# Side chain by side chain: a minibinder for a Thermofilum ParB/Sulfiredoxin domain protein

The target was a ParB/Sulfiredoxin domain-containing protein from Thermofilum, or possibly one domain of it: MRGYWLQSKNNIELCAISELRPHEECEQDRLMTLLASIVKDGVLKKPIAVDKGTRVILDGHHRFEALKCLGCRYIPCIMFNYKSPLILVKSFGDGKNIPKEQVLKAGLSGKLFPPKTTKHLVFTWKGLVHISRFEPDINIELELLR

The starting design was a 63-residue minibinder: NNLSEAQENAIVSSLAKFARANRGSLLAKRIIKRTVKILFGEEYAELYEYVSAEFDGDPDDDQ

In silico complex, binder last:
Amino acid sequence: MRGYWLQSKNNIELCAISELRPHEECEQDRLMTLLASIVKDGVLKKPIAVDKGTRVILDGHHRFEALKCLGCRYIPCIMFNYKSPLILVKSFGDGKNIPKEQVLKAGLSGKLFPPKTTKHLVFTWKGLVHISRFEPDINIELELLR
Amino acid sequence: NNLSEAQENAIVSSLAKFARANRGSLLAKRIIKRTVKILFGEEYAELYEYVSAEFDGDPDDDQ
């Protein structure tokens, strides 16, 4: 039987924003646009993607920063094993692979990459797909994230 | 296995190209799953199959 763990909320946990480690800087115009949308909607639509072992953010930096700006204490995270050979990291710039240890070092040191540096992909039978395709719509109310 | 991250990336990238070129082929799907199992273990072969079955969109590779 195929499992439903990627579509189920079993793999999503609320993480303290203070414990998460971004690896990449946000684009300010995108951040402000997203912030306005979240305030208008009153919900966060999707969880962010995080490495379970290090709590380095893999995808969702703008959502993370938006909730931090709103004074939220928690953010829903879908947890990945970043050591998995099925996760690849490529540069937006030249399309070449980026060693995962460089991403982790950025997150752990706080010396972030510039915006639009890393592209996280997952291997599927249809090819490589962006990791965000595994972030389900949860539409969690901001009130629950305080 | 004793594969480096670079070797894993190269192998997975090649498997991804093979998967795209043979989309819809049940034989290719079984070959890929077997290859993942041999190289990375049962856990990742099962994960590969599960995420592939749940995902119905176009690939995002910029081959």

All structures and binding effects described here were computed rather than measured.

The site centered on the target's strand residues L88 and F123 and the loop from T124 to G127, with further patches around P85, N97 to K100, and F134. The binder met this surface with three helices. Each candidate made one mutation in the working design, meaning the best sequence up to that point.

## 1. A53S

With A53S, predicted binding was unchanged relative to the starting design. Neither alanine nor serine at this helix 3 position made steady contact with the target, so the added hydroxyl had no evident partner there. Alanine stayed.

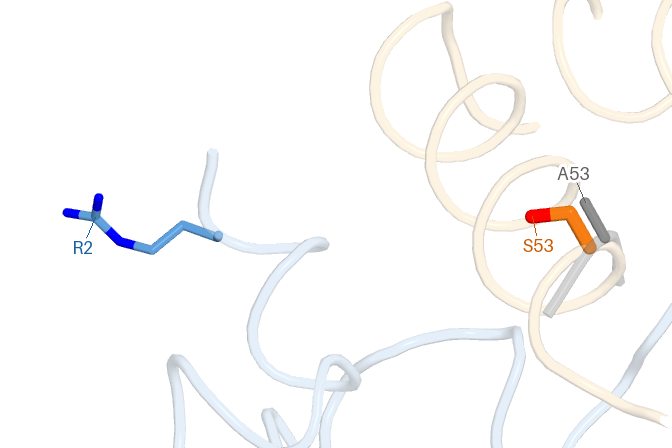
A53S near target R2, with the old side chain in gray, the new one in orange and the target in blue. Dashes in these pictures mark polar contacts in a single prediction; a bond that most other predictions lack is treated as absent in the text.

## 2. Y44L

For the binder carrying Y44L, modelled association was on par with the working design. The helix 3 tyrosine lay against target S84, P85 and L86, and leucine kept P85 and L86. Covering that nonpolar pair may have been enough, but with no gain, tyrosine remained.

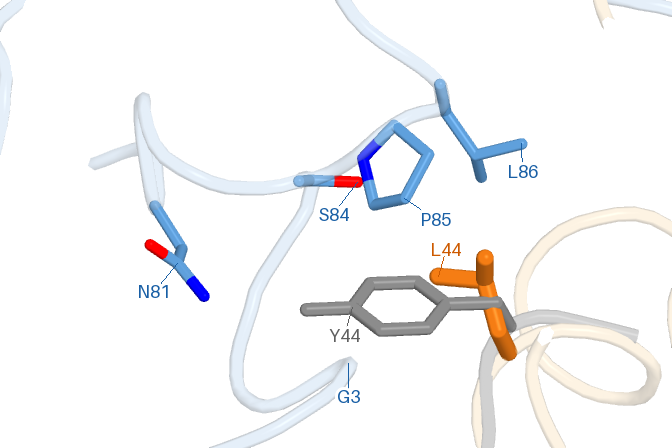
Y44L beside target S84, P85 and L86.

## 3. S13D

The S13D variant gained predicted affinity. Serine, on helix 1, had only grazed target L88 and K90. Aspartate formed a salt bridge with K90 and a hydrogen bond to target N97. Pairing a short acid with these polar neighbors probably explained the gain, which came even as binder E8 eased away from target P85. S13D entered the working design.

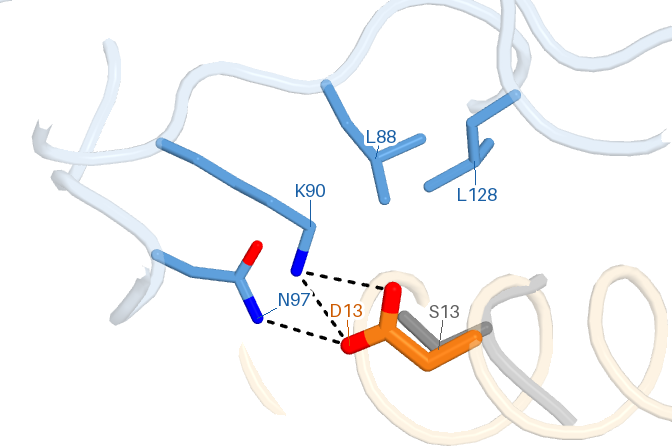
S13D with target L88, K90, N97 and L128.

## 4. E5F

E5F weakened predicted binding. The glutamate, early in helix 1, had rested against target P99 and K100 and hydrogen-bonded to the K100 backbone. Phenylalanine, which has no polar group for such a bond, lost those contacts and merely brushed target E101. Glutamate was kept.

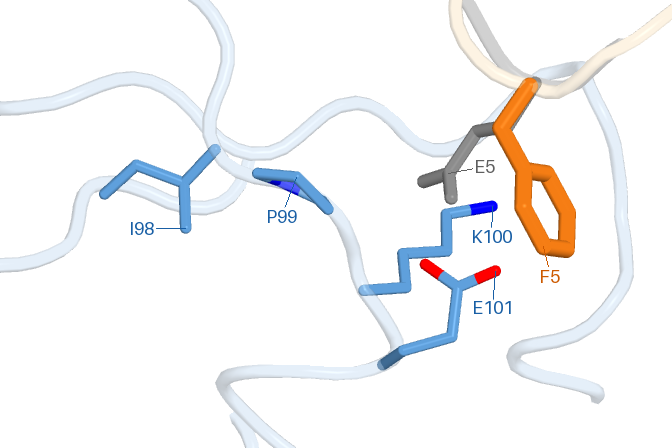
E5F alongside target I98, P99, K100 and E101.

## 5. E46D

With E46D, computed association matched that of the working design. Shortening this helix 3 acid removed a salt bridge to target R2, while binder E8 regained its contact with target P85. The bridge may have been worth little, as is common for ion pairs exposed to water. The mutation was set aside.

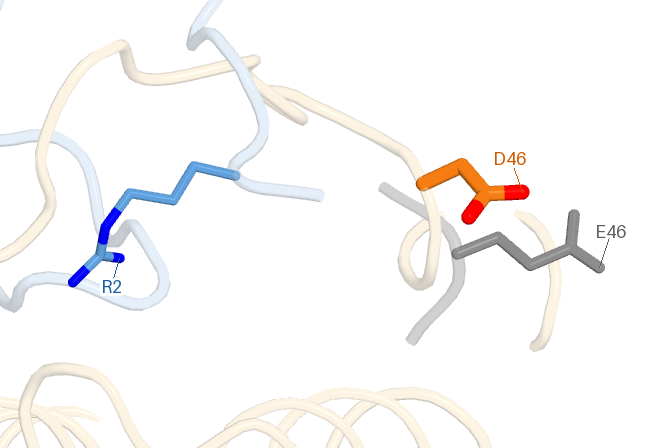
E46D and target R2.

## 6. I32Y

The I32Y variant lost a great deal of predicted affinity and was dropped. Isoleucine had reached from helix 2 to target F123. With tyrosine, the binder could not be placed reliably, so there were no new contacts to read. A long ring with a polar tip may not have fitted this nonpolar spot.

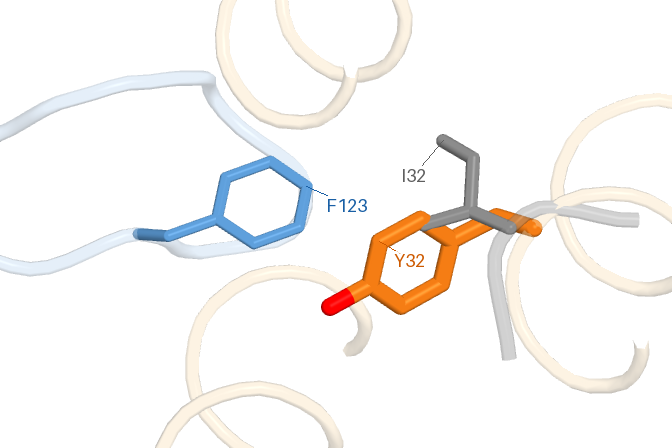
I32Y laid onto the earlier design's pose, next to target F123.

## 7. E5Y

For E5Y, the prediction was weaker binding, so glutamate stayed. Tyrosine preserved the contacts with target P99 and K100, including the backbone hydrogen bond, and also touched target I98 and bonded to its backbone. The contacts therefore did not explain the loss. One possibility is that glutamate's negative charge mattered near the target lysine.

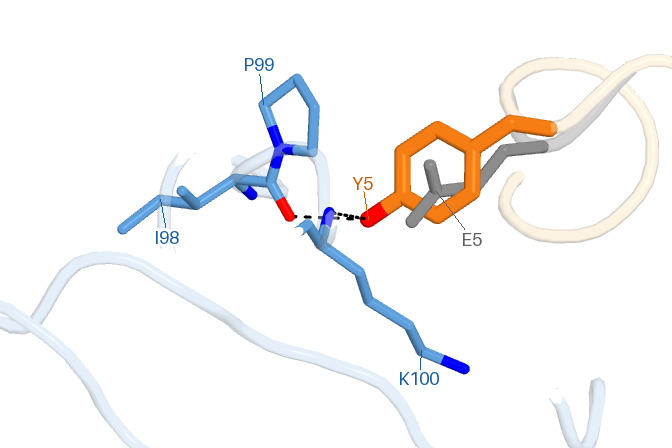
E5Y with target I98, P99 and K100.

## 8. F40K

For the binder carrying F40K, modelled association was strongly disfavored. The helix 2 phenylalanine had covered target P85, and the lysine variant gave no trustworthy bound structure. A proline ring offers nothing to offset a charge, which probably made lysine a poor neighbor. It was not adopted.

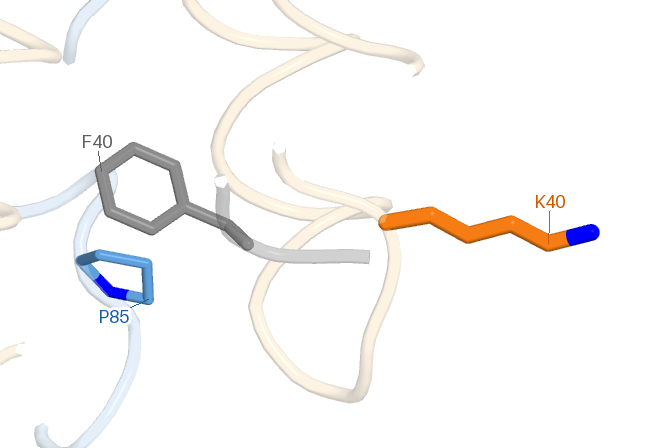
F40K laid onto the earlier design's pose, beside target P85.

## 9. L47E

The L47E variant was predicted to gain affinity. Leucine, on helix 3, had touched target W5 and L6's distant sequence neighbor L86. Glutamate instead lay against target L6 and hydrogen-bonded to target S84, while the backbone of binder P59 picked up a bond to target K126. Glutamate probably suited this mixed surface by offering both a nonpolar stem and a polar tip. L47E joined S13D in the working design.

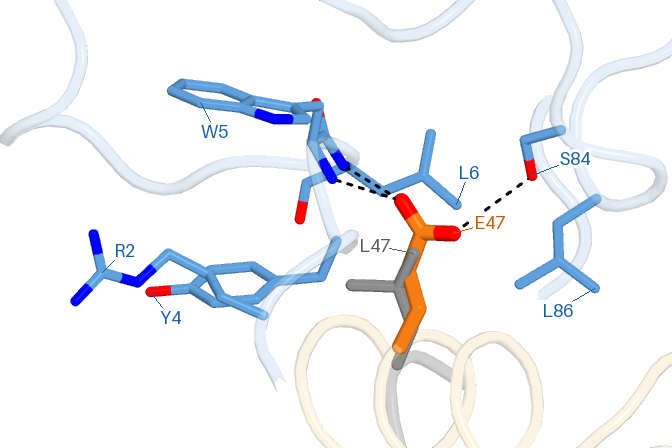
L47E among target W5, L6, S84 and L86.

## 10. V12W

V12W sharply weakened predicted binding. Valine, on helix 1, sat against target L88 and F123, and tryptophan reached target P85 and L86 as well. However, binder D13 lost its hydrogen bond to target N97, and binder A19 lost touch with target W125. The bulky ring may have pushed the helix out of position. Valine was retained.

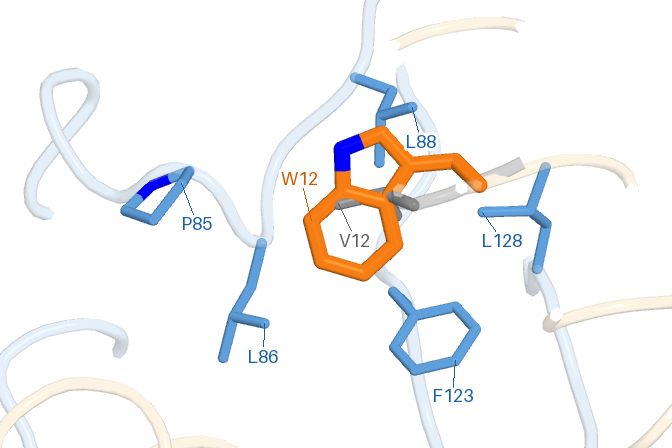
V12W with target P85, L86, L88 and F123.

## 11. E5I

With E5I, computed association was far less favorable than for the working design. Isoleucine held no steady target contact, giving up glutamate's hold on target P99 and K100. Like both aromatic replacements, it removed the negative charge, which suggested that this position needed the carboxylate. It was discarded.

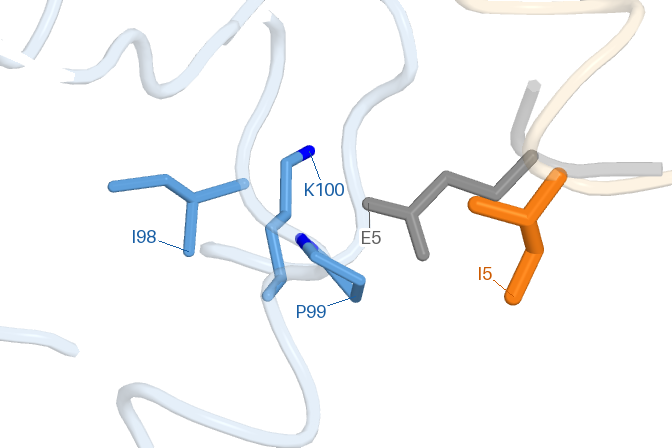
E5I near target I98, P99 and K100.

## 12. E43S

The E43S variant kept its predicted affinity but was not carried forward. Both side chains at this helix 3 position only skimmed target G3. Contacts from binder E47 to target L6 and from binder P59 to target K126 disappeared at no apparent cost, suggesting that neither was essential.

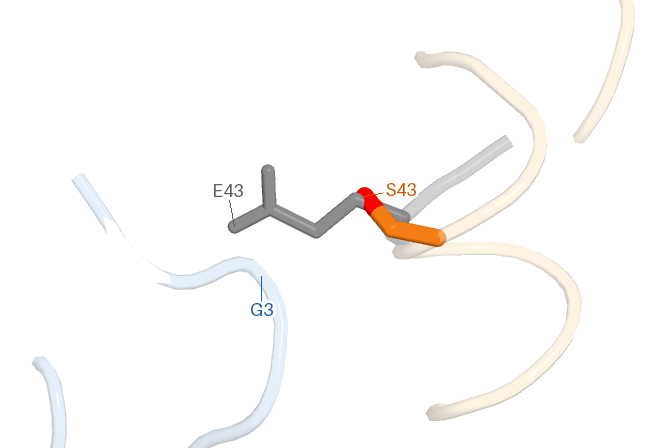
E43S next to target G3.

## 13. D58L

D58L left predicted binding about where it was. In the loop after helix 3, aspartate and leucine alike made only glancing contact with target K126 and R133, perhaps too little for the change in charge to matter. Aspartate stayed.

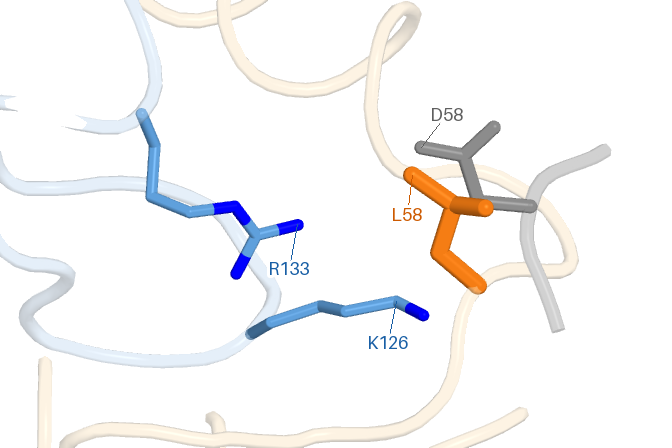
D58L with target K126 and R133.

## 14. E8M

For the binder carrying E8M, expected association was level with the working design. The helix 1 glutamate sat at the fringe of target P85, and methionine made no firmer contact, so its nonpolar surface apparently went unused. The working design did not change.

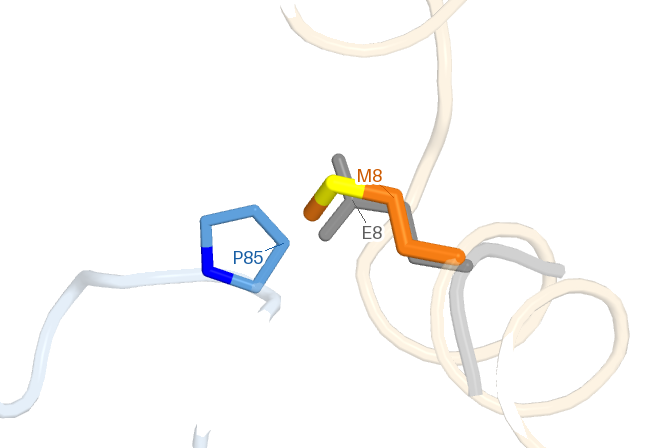
E8M beside target P85.

## 15. N9H

The N9H variant lost predicted affinity. Asparagine, on helix 1, had rested against target N97. Histidine kept that contact, hydrogen-bonded to N97 and reached target L88, but binder D13 lost its own bond to N97, and binder P59 its bond to target K126. The larger ring may have displaced a more useful interaction at N97. Asparagine remained.

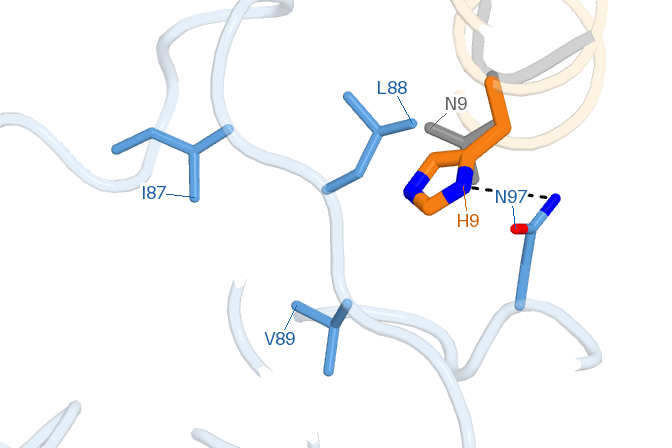
N9H with target I87, L88, V89 and N97.

## 16. K29I

For K29I, the prediction was essentially unchanged binding. Lysine and isoleucine both leaned from helix 2 onto target W125, though binder A19 lost contact with that ring in the variant. Lysine's hydrocarbon stem probably served as well as a fully nonpolar side chain, and it was kept.

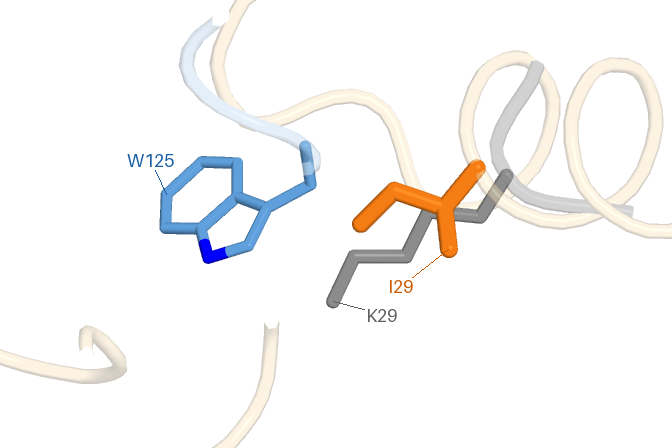
K29I and target W125.

## 17. F40L

With F40L, modelled association was favored over the working design. Leucine covered target P85 as phenylalanine had, so the contacts offered no clear explanation. Together with F40K, the result suggested a preference for a nonpolar side chain, with the smaller leucine perhaps fitting more easily. F40L was carried forward with S13D and L47E.

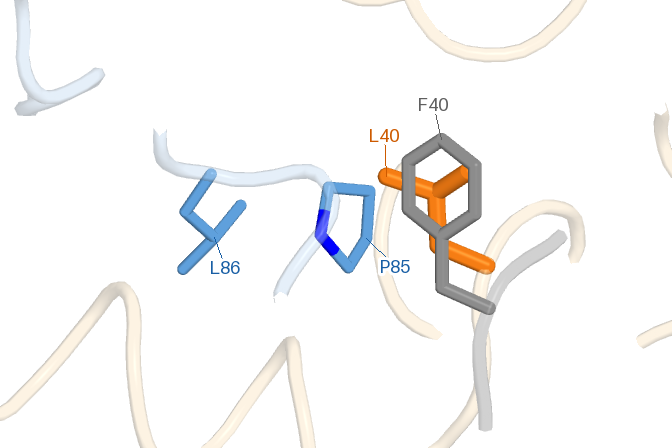
F40L near target P85 and L86.

## 18. V51F

The V51F variant gained computed affinity. Valine, on helix 3, had touched target L6 and F134. Phenylalanine left L6, kept F134 and extended to target F80, L86 and V122. The ring appeared to fill a hydrophobic pocket that valine was too short to occupy. V51F was added to the working design.

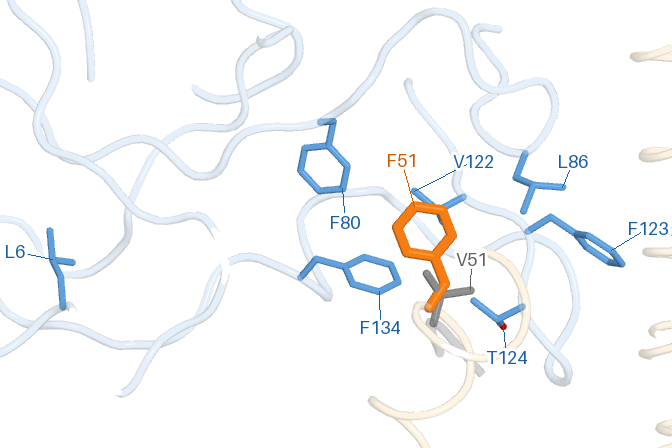
V51F among target L6, F80, L86, V122 and F134.

## 19. L15P

L15P greatly weakened predicted binding and was rejected. Leucine had pressed against target F123 from within helix 1, whereas the proline variant yielded no dependable complex. Proline lacks the backbone NH that helical hydrogen bonding needs, so it probably distorted the helix as well as removing the leucine contact.

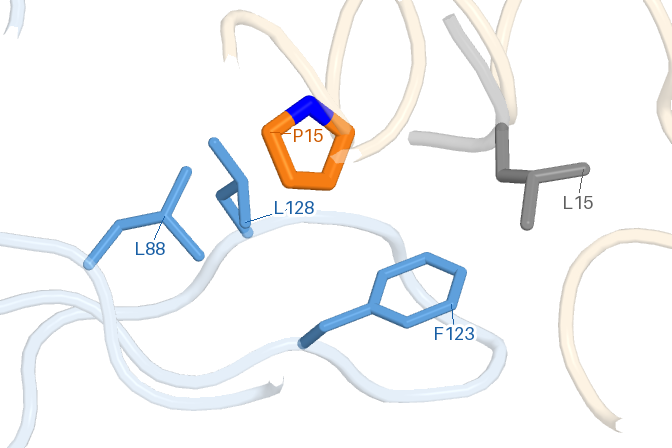
L15P laid onto the earlier design's pose, with target L88, F123 and L128.

## What this target wants from a binder

The best design combined S13D, F40L, L47E and V51F, and was predicted to bind far better than the start, with a confidently modelled interface: NNLSEAQENAIVDSLAKFARANRGSLLAKRIIKRTVKILLGEEYAEEYEYFSAEFDGDPDDDQ

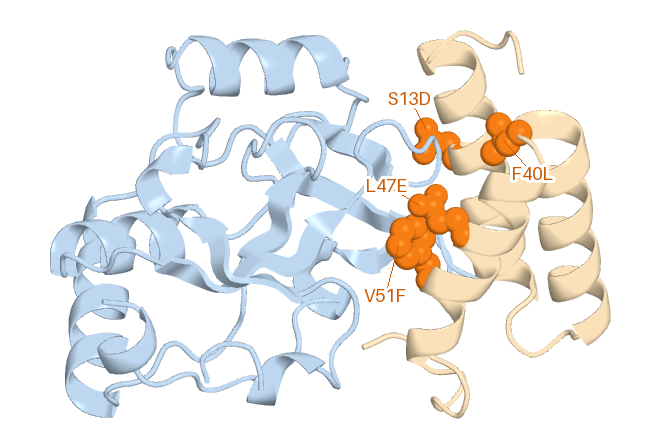
The final complex, with the target in pale blue, the binder in pale orange and the side chains that differ from the start as orange spheres.

The predictions favored a nonpolar center with carefully sized side chains. Binder V12, L15, A16 and I32 gathered around target F123, while binder Y48, S52 and F55 held the loop around target W125, although A16 and those last three were never varied. Binder position 51 did better with an aromatic ring reaching target F80, L86, V122 and F134, and position 40 did best with leucine against target P85.

Around that center, the predictions favored acids with specific partners: binder E5 at the backbone of target K100, binder D13 at target K90 and N97, and binder E47 at target S84. Asparagine was preferred to histidine at binder position 9. The substitutions tried at binder positions 8, 29, 43, 44, 46, 53 and 58 made little difference.

On the binder, the predictions argued against large rings at 12 or 32, lysine at 40, proline at 15, and aromatic or nonpolar replacements for E5. Extra contacts alone were a poor guide, since E5Y, V12W and N9H each touched more of the target and still lowered predicted affinity.